Sequence changes in an antibody Fv against a Nitratireductor DUF2019 protein

The target was a DUF2019 domain-containing protein from Nitratireductor.

Target sequence: MMTRRKNNAPVDEMLQRFIELSLTQHEALLYLETGPYNRAYMKIKKLVEELEARPGDQRHALIELFDHDNPQVRLNAAKHAHPLYPDKAIQIVQSIIDAKALPQEVYAKDVLSFLMYGPRFGRR

Starting Fv, numbered sequentially along each chain: VH: QVELVQSGAEVKKPGESLKISCKGSGYGEDILVVGWVRQAPGKGLEWMGIINLVRSAARYSPSFQGQVTISADKSISTAYLQWSSLKASDTAMYYCATMTEDMLILGYWGQGTLVTVSS VL: DIALTQPASVSGSPGQSITISCTGTSSEISDLDMLSWYQQHPGKAPKLMIYDVSKRLSGVSNRFSGSKSGNTASLTISGLQAEDEADYYCSSNMGGGNSIVFGGGTKLTVL

Predicted complex (target, then binder):
């Protein structure tokens, strides 16, 4: 029998899952594992879409992750919270760059460019 | 915009070594990650592996592990694909491609380097 | 690991719509969620057309559309034109480990 996932999971559990997926991405970047990285990316996207659909737009909860120890967690939180907190999100991404947080420093520059100027890929 | 310019076509004999290059350039952009794709004559696309130019760290698909060497020189934004001993079955077009900013998909492609290995 | 199966060829007349399929070996939605489509004209490098199943790159004609149902992704080209004659490859970046997977390619002929 298939176990169905409920759309009403507590926000705290969703944040824990967001952390776990972000940590999976961190490990995948260390080893250049494109599959695991991209699978986690899509799962994070779906999770954030569920947060957004909740009453009051529960993406605001991602702010709780802005001081997480792991730079990939912070980078993902800032990226996805940016529509609600653009200045704060940019500050978090810039702090990752300034701290030279490997390996995320490289991708944080790409994220910063996207947040400031929009997508460059195939758009010029 | 990003441009990937590859070294010219090569005609080699079995047993010879070869190193081909992929140089990236673009206004306001660093080339961070380069992937290599093989296409044998009349055949489809095959993933070979990837390198992070910043760390000079390479990772290979299982089919190509031990068959080629992927390397980079960050100072000139260049990735390399190298064989120590070519085989006739290495005859193919070789493309480099850079990954997109945050999704690791092959957004920009070089023009290709044709490698012909024959007696 | 995922394998992507495409028909070897498809054909159509100018103005028609055609669909190229790309079938995975797994029914899990995450396996095809980052499916891309590349167009390759003879003697040219592949060009990314569609990513994330259905997202068109800027500058790609809206005659090109992508979709997914179950373990099959589809590229649909409407208003077929002569310049659409090319090879088309699907690709998944969701393969195991450090593998990007390409389908075998489909030759589109415009009659």
């Amino acid at each position: 029998m298939m176990t169905r996932r409920k759309n009403n999971a507590p926000v705290d559990e969703m944040l824990q899952r967001f952390i776990e997926l972000s940590l999976t991405q961190h490990e995948a970047l260390l080893y250049l594992e494109t599959g695991p990285y991209n699978r986690a990316y899509m799962k994070i996207k779906k999770l954030v879409e569920e947060l957004e659909a909740r009453p009051g737009d529960q993406r605001h909860a991602l702010i709780e992750l802005f001081d997480h120890d792991n730079p990939q967690v912070r980078l993902n939180a800032a990226k996805h919270a940016h529509p609600l907190y653009p200045d704060k999100a940019i500050q978090i991404v810039q702090s990752i760059i300034d701290a030279k947080a490997l390996p995320q420093e490289v991708y944080a520059k790409d994220v910063l460019s996207f947040l400031m100027y929009g997508p460059r890929f195939g758009r010029r | 915009q990003v441009e990937l310019v590859q070294s010219g076509a090569e005609v080699k004999k079995p047993g010879e070594s070869l190193k081909i290059s992929c140089k990236g350039s673009g206004y306001g952009e660093d080339i961070l990650v380069v992937g290599w794709v093989r296409q044998a004559p009349g055949k489809g696309l095959e993933w070979m592996g990837i390198i992070n130019l910043v760390r000079s760290a390479a990772r290979y698909s299982p089919s190509f592990q031990g068959q080629v060497t992927i390397s980079a020189d960050k100072s000139i934004s260049t990735a390399y694909l190298q064989w120590s001993s070519l085989k006739a079955s290495d005859t193919a077009m070789y493309y480099c491609a850079t990954m997109t900013e945050d999704m690791l998909i092959l957004g920009y492609w070089g023009q290709g380097t044709l490698v012909t290995v024959s007696s | 690991d995922i394998a992507l199966t495409q028909p070897a060829s498809v054909s159509g007349s100018p103005g028609q719509s055609i669909t190229i399929s790309c079938t995975g070996t797994s029914s899990e939605i995450s396996d095809l969620d980052m499916l891309s489509w590349y167009q390759q004209h003879p003697g040219k490098a592949p060009k990314l057309m569609i990513y994330d199943v259905s997202k068109r790159l800027s500058g790609v004609s809206n005659r090109f559309s992508g979709s997914k149902s179950g373990n099959t992704a589809s590229l649909t080209i409407s208003g077929l034109q002569a310049e659409d004659e090319a090879d088309y490859y699907c690709s998944s970046n969701m393969g195991g480990g450090n593998s990007i997977v390409f389908g075998g390619g489909t030759k589109l002929t415009v009659l």

All structures and outcomes below came from computational predictions, and none was measured.

Step 1. Heavy-chain p.Arg59Ile and light-chain p.Ser99Gln were made in the starting Fv, which had no reliable placement on the target and so no assignable contacts. The variant's predicted affinity sank below that of the parent sequence. Its placement was also uncertain, leaving the decline unexplained, and both changes were dropped.

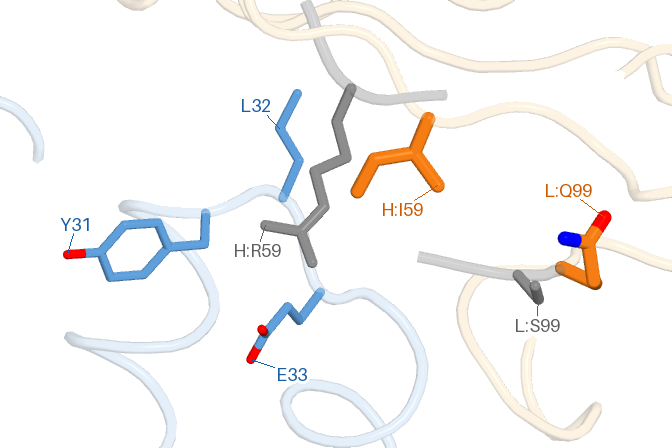
Heavy-chain p.Arg59Ile and light-chain p.Ser99Gln, with old side chains in gray, new ones in orange, and target Tyr31, Leu32 and Glu33 in blue. These views use one predicted model apiece and draw its polar contacts as dashes; the text follows the consensus of the predictions, so the two can differ.

Step 2. Heavy-chain p.Asp102Leu in CDR-H3 was paired with light-chain p.Met94Asn in CDR-L3; neither old residue had defined contacts. With these in place, the binder was predicted to roughly match the parent sequence, which was retained. Heavy-chain Leu102 lay against target Tyr41, a plausible partner for a nonpolar side chain, while light-chain Asn94 found no consistent partner.

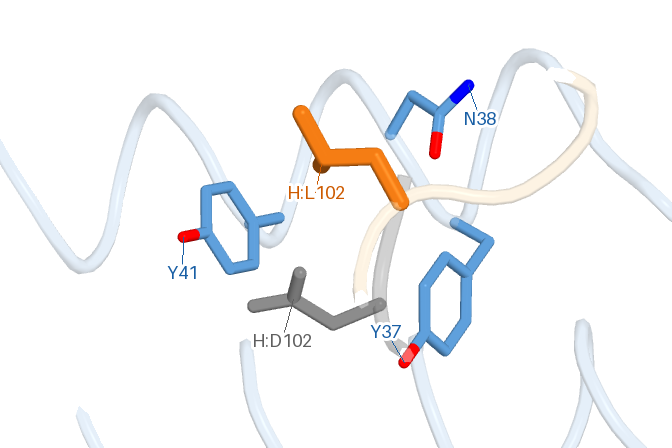
Heavy-chain p.Asp102Leu near target Tyr37, Asn38 and Tyr41, with the old binder superposed on the new pose.

Step 3. Heavy-chain p.Glu29Lys reversed a CDR-H1 charge and light-chain p.Leu57Pro altered CDR-L2, again at positions without known contacts. Set against the parent sequence, the variant was modelled as a roughly equivalent binder. Its docking remained unresolved, and neither change was kept.

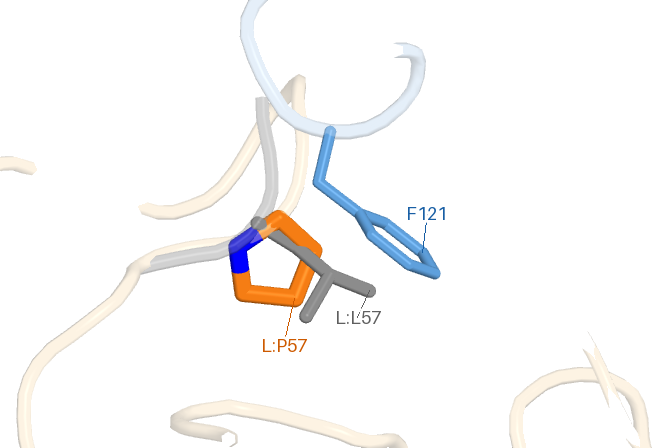
Light-chain p.Leu57Pro near target Phe121, with the old binder superposed on the new pose.

Step 4. Heavy-chain p.Asp102Ile was combined with light-chain p.Ser30Asp in CDR-L1, where the old contacts were likewise undefined. The variant's predicted affinity rose above that of the parent sequence, and both changes were carried forward. Heavy-chain Ile102 grazed target Asn38, Tyr41 and Tyr107, and light-chain Asp30 formed a salt bridge with target Lys46. Removing a charge beside aromatic rings and adding an acid opposite a lysine could each have helped.

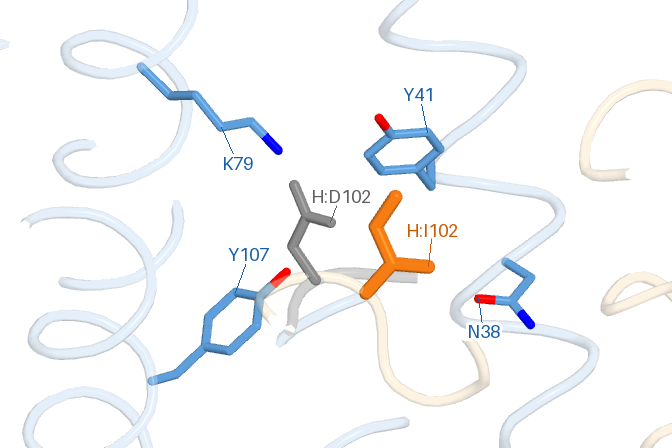
Heavy-chain p.Asp102Ile with target Asn38, Tyr41, Lys79 and Tyr107.

Step 5. Heavy-chain p.Tyr108Arg replaced a CDR-H3 ring resting on target loop residues Arg120, Phe121 and Gly122. Light-chain p.Ser58Asn replaced a CDR-L2 residue sharing a backbone hydrogen bond with target Pro119. With both in place, the binder was expected to perform about as well as the parent sequence, which stayed. Heavy-chain Arg108 formed a salt bridge with target Asp110 but left Arg120 and Phe121. Light-chain Asn58 kept the backbone bond and also bonded to the backbone of target Tyr117. These gains may have been offset by lost packing and a lost backbone bond between heavy-chain Gly107 and target Gly122.

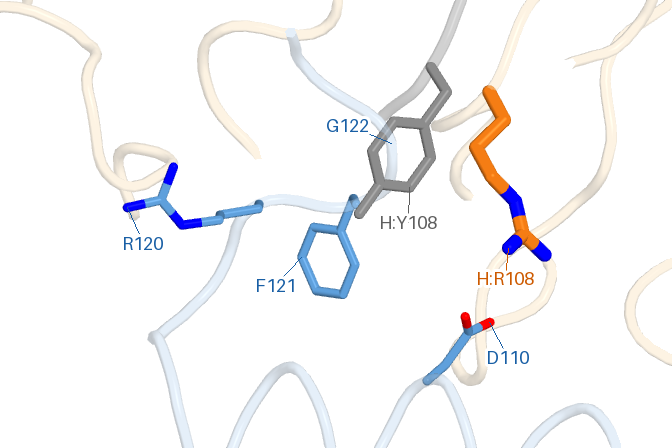
Heavy-chain p.Tyr108Arg with target Asp110, Arg120, Phe121 and Gly122.

Step 6. Heavy-chain p.Met103Asn came with light-chain p.Met94Thr and p.Gly95Asp. Heavy-chain Met103 had covered target Leu29, Leu32, Thr34 and Tyr37. Light-chain Met94 had contacted target Asn38, Arg39 and Met42, while its glycine neighbor brushed target Gly35 and Arg39. The variant was computed to be a stronger binder than the parent sequence and replaced it. Heavy-chain Asn103 retained only target Tyr37, and neither new light-chain residue held a steady contact. However, heavy-chain Glu101 gained packing against target Tyr37, and heavy-chain Ile102 against target Leu29 and Leu32. Removing the methionines perhaps let CDR-H3 settle better, though no change was isolated.

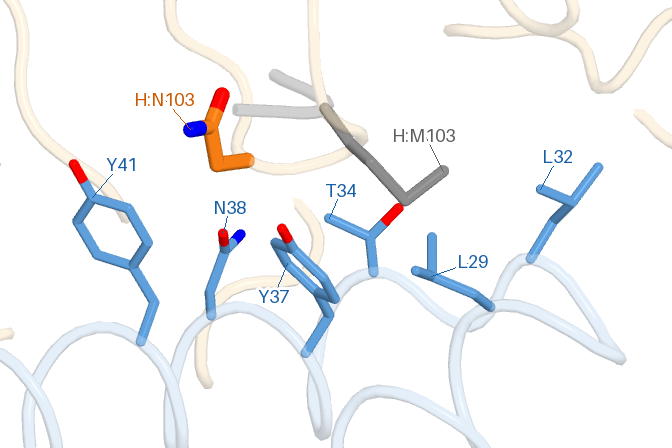
Heavy-chain p.Met103Asn with target Leu29, Leu32, Thr34 and Tyr37.

Step 7. Light-chain p.Tyr51Phe and p.Asp52Phe altered adjacent residues. The framework tyrosine had leaned on target Pro119, and the CDR-L2 aspartate had hydrogen-bonded to target Tyr41 and contacted Lys45. Predicted affinity fell far below that of the parent sequence, and the pair was discarded. The Fv could no longer be placed reliably. A bulky ring unable to make the aspartate's hydrogen bond was a plausible cause, although the missing tyrosine hydroxyl could have contributed.

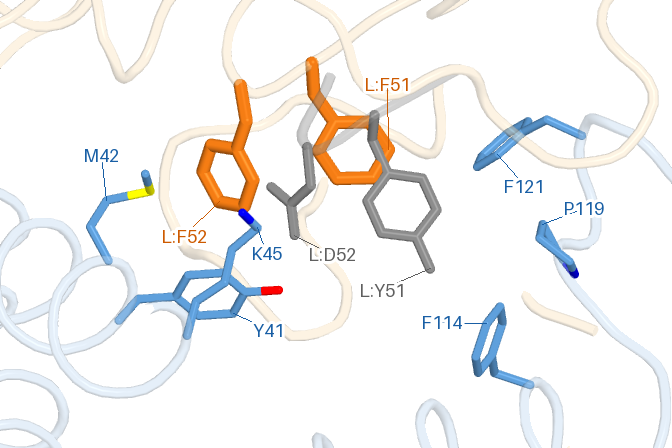
Light-chain p.Tyr51Phe and p.Asp52Phe with target Tyr41, Lys45 and Pro119.

Step 8. Light-chain p.Met34Ile replaced a CDR-L1 residue spanning target Asn38, Tyr41 and Met42. Light-chain p.Ser58Gly removed a serine hydrogen-bonded to target Tyr117, Pro119 and Arg120. With these in place, the binder was predicted to underperform the parent sequence and was dropped. The isoleucine reached only target Met42, and the glycine lost hold of the target loop. Shorter reach and a more flexible backbone probably cost contacts at both sites.

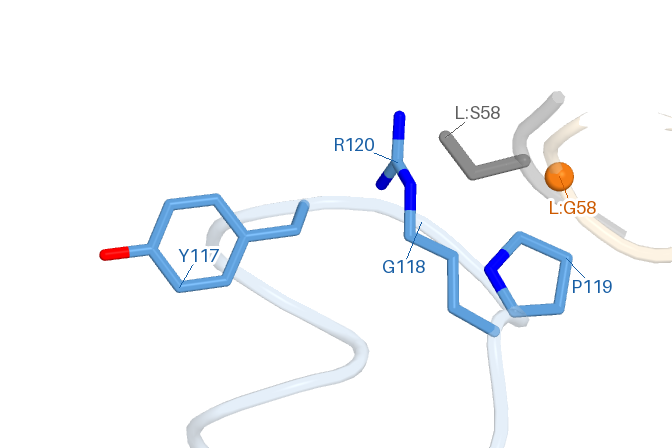
Light-chain p.Ser58Gly with target Tyr117, Gly118, Pro119 and Arg120.

Step 9. The heavy chain received p.Asp30Glu, p.Ile102Phe and p.Tyr108Phe. On the target, the aspartate had paired with Lys109, the isoleucine had contacted Leu29, Leu32, Thr34 and Tyr37, and the tyrosine had met Phe121 and Gly122. Set against the parent sequence, the variant was a weaker predicted binder and was not kept. Heavy-chain Phe102 additionally reached target Glu33 and Tyr107, but heavy-chain Glu30 lacked the salt bridge, Phe108 disengaged, and Glu101 lost target Tyr37. These losses apparently outweighed any benefit from the larger side chain.

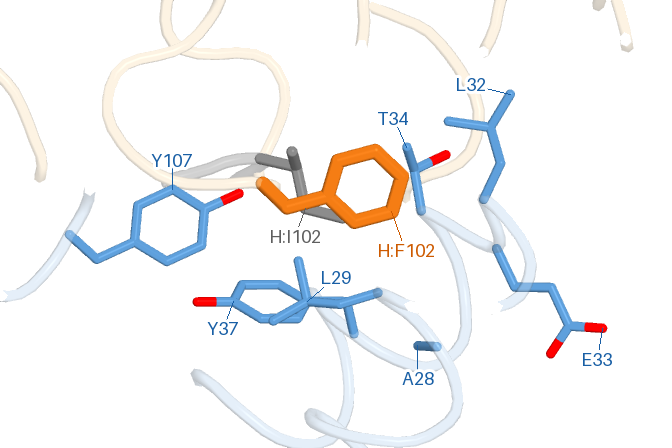
Heavy-chain p.Ile102Phe with target Leu29, Leu32, Glu33, Thr34, Tyr37 and Tyr107.

Step 10. Heavy-chain p.Asn52Glu and p.Thr100Arg were joined by light-chain p.Asp31Tyr. The asparagine had touched target Leu32, and the threonine target Asp110 and Phe121. The aspartate had contacted target Met42 and formed a salt bridge with Lys46. Modelled affinity sank below that of the parent sequence, which was retained. Heavy-chain Glu52 still touched target Leu32, while heavy-chain Arg100 paired with target Asp110 and traded Phe121 for Phe114. Light-chain Tyr31 only skimmed target Met42. The new salt bridge seemingly did not repay the lost contacts with target Lys46 and Phe121.

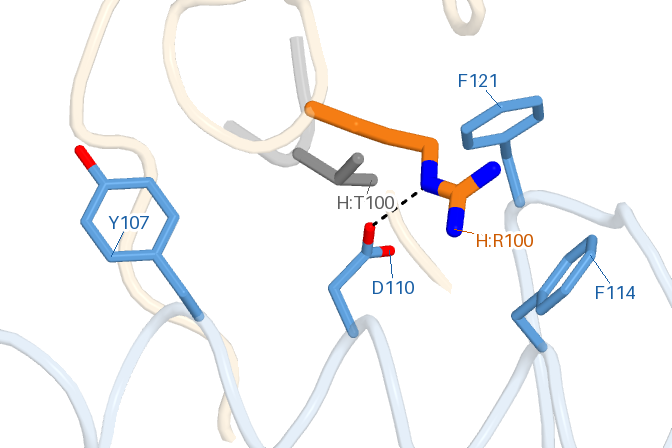
Heavy-chain p.Thr100Arg with target Tyr107, Asp110, Phe114 and Phe121.

Step 11. Heavy-chain p.Thr100Ala and p.Asn103Asp accompanied light-chain p.Asp52Gln. On the target, the threonine had met Asp110 and Phe121, the asparagine Tyr37, and the aspartate Tyr41 and Lys45. With these in place, the binder was predicted to underperform the parent sequence by a wide margin and was discarded. No dependable complex emerged. Reduced packing or the rearranged charges might have been responsible, but the effects could not be separated.

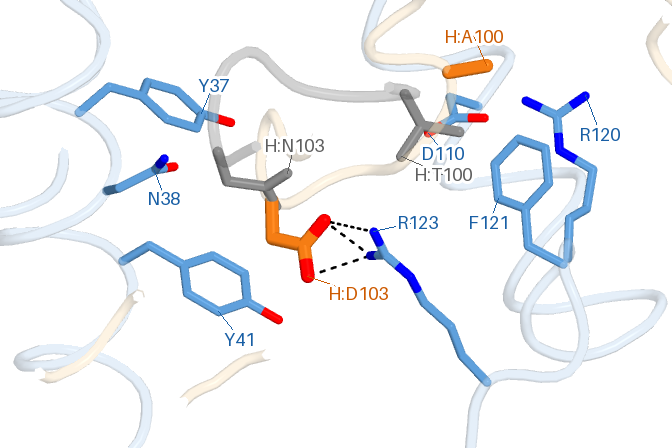
Heavy-chain p.Thr100Ala and p.Asn103Asp with target Tyr37, Tyr41, Asp110 and Phe121.

Step 12. Heavy-chain p.Leu32Phe and p.Ile105Val were made with light-chain p.Asp52Ala. The leucine had rested on target Tyr107, the isoleucine had grazed target Tyr41, and the aspartate had hydrogen-bonded to that same Tyr41. Beside the parent sequence, the variant was computed to be a much weaker binder and was dropped. Its position on the target was unresolved. As in steps 7 and 11, this accompanied the loss of light-chain Asp52, suggesting that the residue mattered, although it was never changed alone.

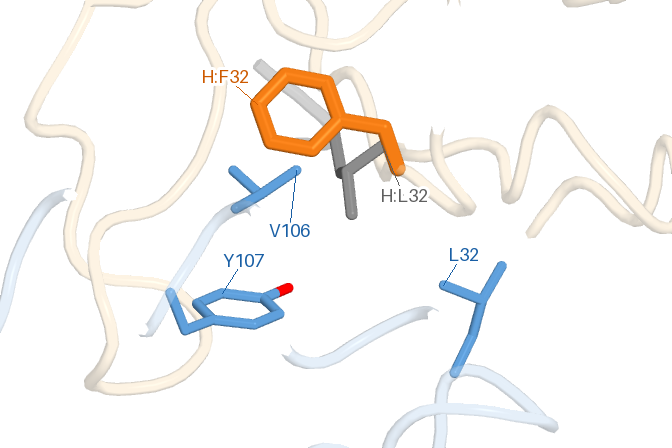
Heavy-chain p.Leu32Phe with target Leu32, Val106 and Tyr107.

Step 13. Heavy-chain p.Glu101Pro removed a residue that had hydrogen-bonded to target Tyr37, contacted Tyr107 and formed a salt bridge with Lys79. Light-chain p.Asn93Asp replaced one that lightly touched target Asn38. Expected affinity dropped below that of the parent sequence, which stayed. Light-chain Asp93 gained a hydrogen bond to target Asn38, but the proline merely lay against target Tyr107 and Asp110. The pose shifted, moving heavy-chain Ile102 from target Leu29, Leu32 and Tyr37 to Phe114 and Phe121. The glutamate's polar bonds had probably helped position CDR-H3.

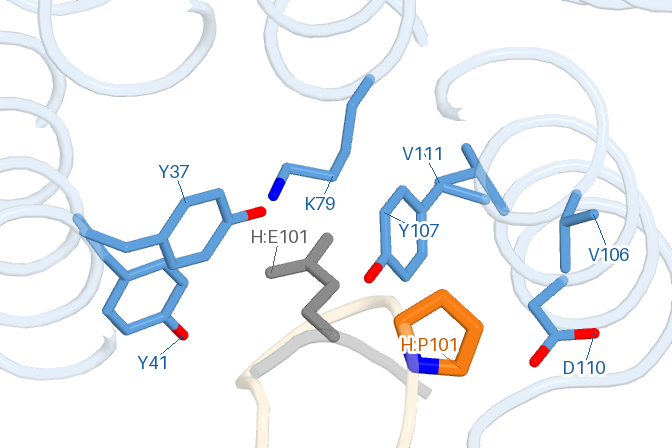
Heavy-chain p.Glu101Pro with target Tyr37, Lys79, Tyr107 and Asp110.

Step 14. Heavy-chain p.Gly107Pro replaced a glycine brushing target Phe121, and light-chain p.Gly96Ala replaced one whose backbone hydrogen-bonded to target Arg39. With both in place, the binder was predicted to perform far worse than the parent sequence and was discarded. No trustworthy contacts remained to explain this. Either loop may have needed a backbone shape that glycine adopts more readily than other residues.

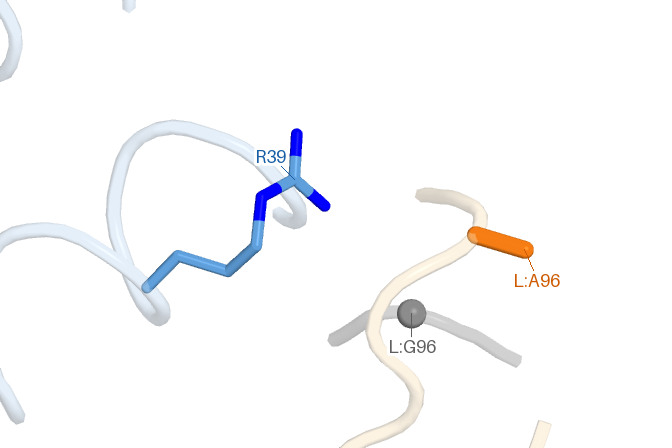
Light-chain p.Gly96Ala with target Arg39.

Step 15. Heavy-chain p.Leu104Phe was paired with light-chain p.Asn93Lys. The leucine had contacted target Thr34, and the asparagine had just reached target Asn38. Set against the parent sequence, the variant was a stronger predicted binder, and both changes were carried forward. Heavy-chain Phe104 spread across target Leu29, Thr34 and Tyr37, while the lysine's contact stayed marginal. Heavy-chain Ile102 left target Leu29 and Leu32 and, with heavy-chain Asn103, settled against target Tyr41. The broader ring plausibly filled this largely nonpolar patch better, though a contribution from the lysine could not be excluded.

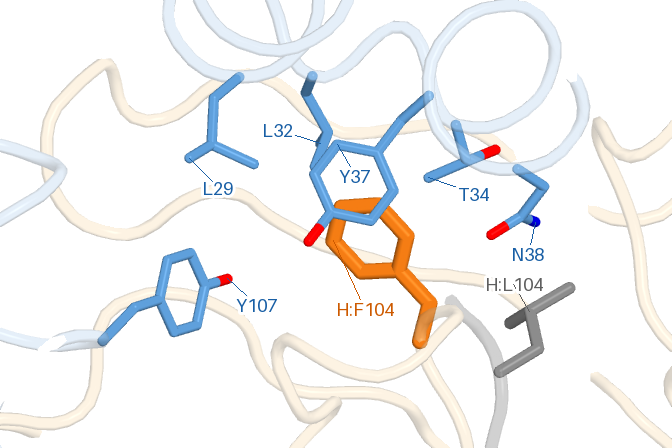
Heavy-chain p.Leu104Phe with target Leu29, Leu32, Thr34 and Tyr37.

Step 16. Heavy-chain p.Thr100Gly removed a side chain resting on target Phe121, and light-chain p.Lys93Asn reverted a residue grazing target Asn38. Predicted affinity sank far below that of the parent sequence, which was retained. The glycine only skimmed target Asp110, and the asparagine still grazed target Asn38. Light-chain Asp52 lost its packing against target Tyr41, and light-chain Ser58 its hydrogen bond to target Arg120. Since earlier parent sequences had tolerated light-chain Asn93, losing the threonine was the likelier cause.

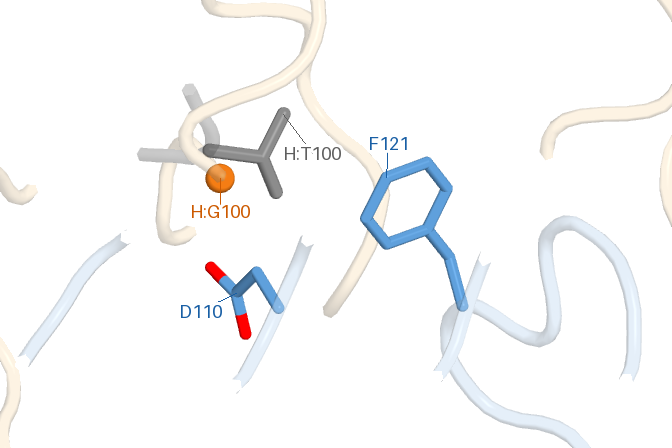
Heavy-chain p.Thr100Gly with target Asp110 and Phe121.

The best design came from step 15. It carried heavy-chain p.Asp102Ile, p.Met103Asn and p.Leu104Phe, with light-chain p.Ser30Asp, p.Asn93Lys, p.Met94Thr and p.Gly95Asp. It was predicted to bind far better than the starting Fv, with moderate confidence in the modelled interface.

Final sequence: VH: QVELVQSGAEVKKPGESLKISCKGSGYGEDILVVGWVRQAPGKGLEWMGIINLVRSAARYSPSFQGQVTISADKSISTAYLQWSSLKASDTAMYYCATMTEINFILGYWGQGTLVTVSS VL: DIALTQPASVSGSPGQSITISCTGTSSEIDDLDMLSWYQQHPGKAPKLMIYDVSKRLSGVSNRFSGSKSGNTASLTISGLQAEDEADYYCSSKTDGGNSIVFGGGTKLTVL

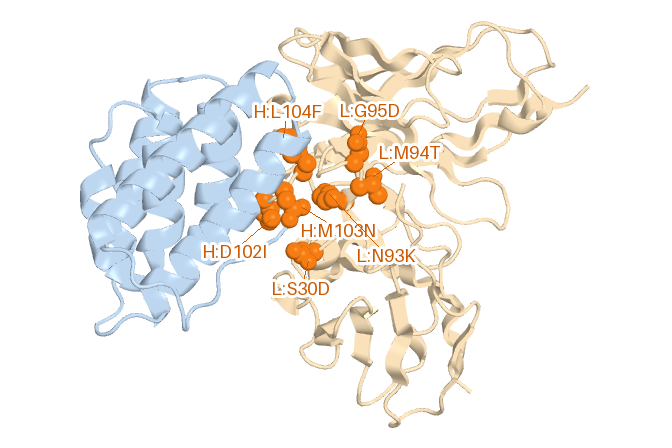
The final complex, with the target in pale blue, the binder in pale orange, and side chains that differ from the start as orange spheres.

Overall, the predictions favored a CDR-H3 with hydrophobic side chains against the target's aromatic and nonpolar surface: heavy-chain Ile102 on target Tyr41 and Phe114, and heavy-chain Phe104 on target Leu29, Thr34 and Tyr37. Alongside these, they favored a compact heavy-chain Thr100 against target Phe121, an acidic heavy-chain Glu101 opposite target Lys79, and a neutral heavy-chain Asn103 by target Tyr41.

Around that core, the preferred models used short acids. Heavy-chain Asp30 met target Lys109, light-chain Asp52 hydrogen-bonded to target Tyr41, and a CDR-L1 aspartate, light-chain Asp33 in the final model, met target Lys46. The target loop from Gly118 to Gly122 was held by aromatic heavy-chain Tyr108 and light-chain Tyr51, and by a small polar residue at light-chain position 58.

The predictions disfavored variants that replaced light-chain Asp52, heavy-chain Thr100 or Glu101, or the glycines at heavy-chain 107 and light-chain 96. They also gave no reward for a new salt bridge gained at the expense of existing contacts. Because every step combined changes, these preferences at single positions remained inferences.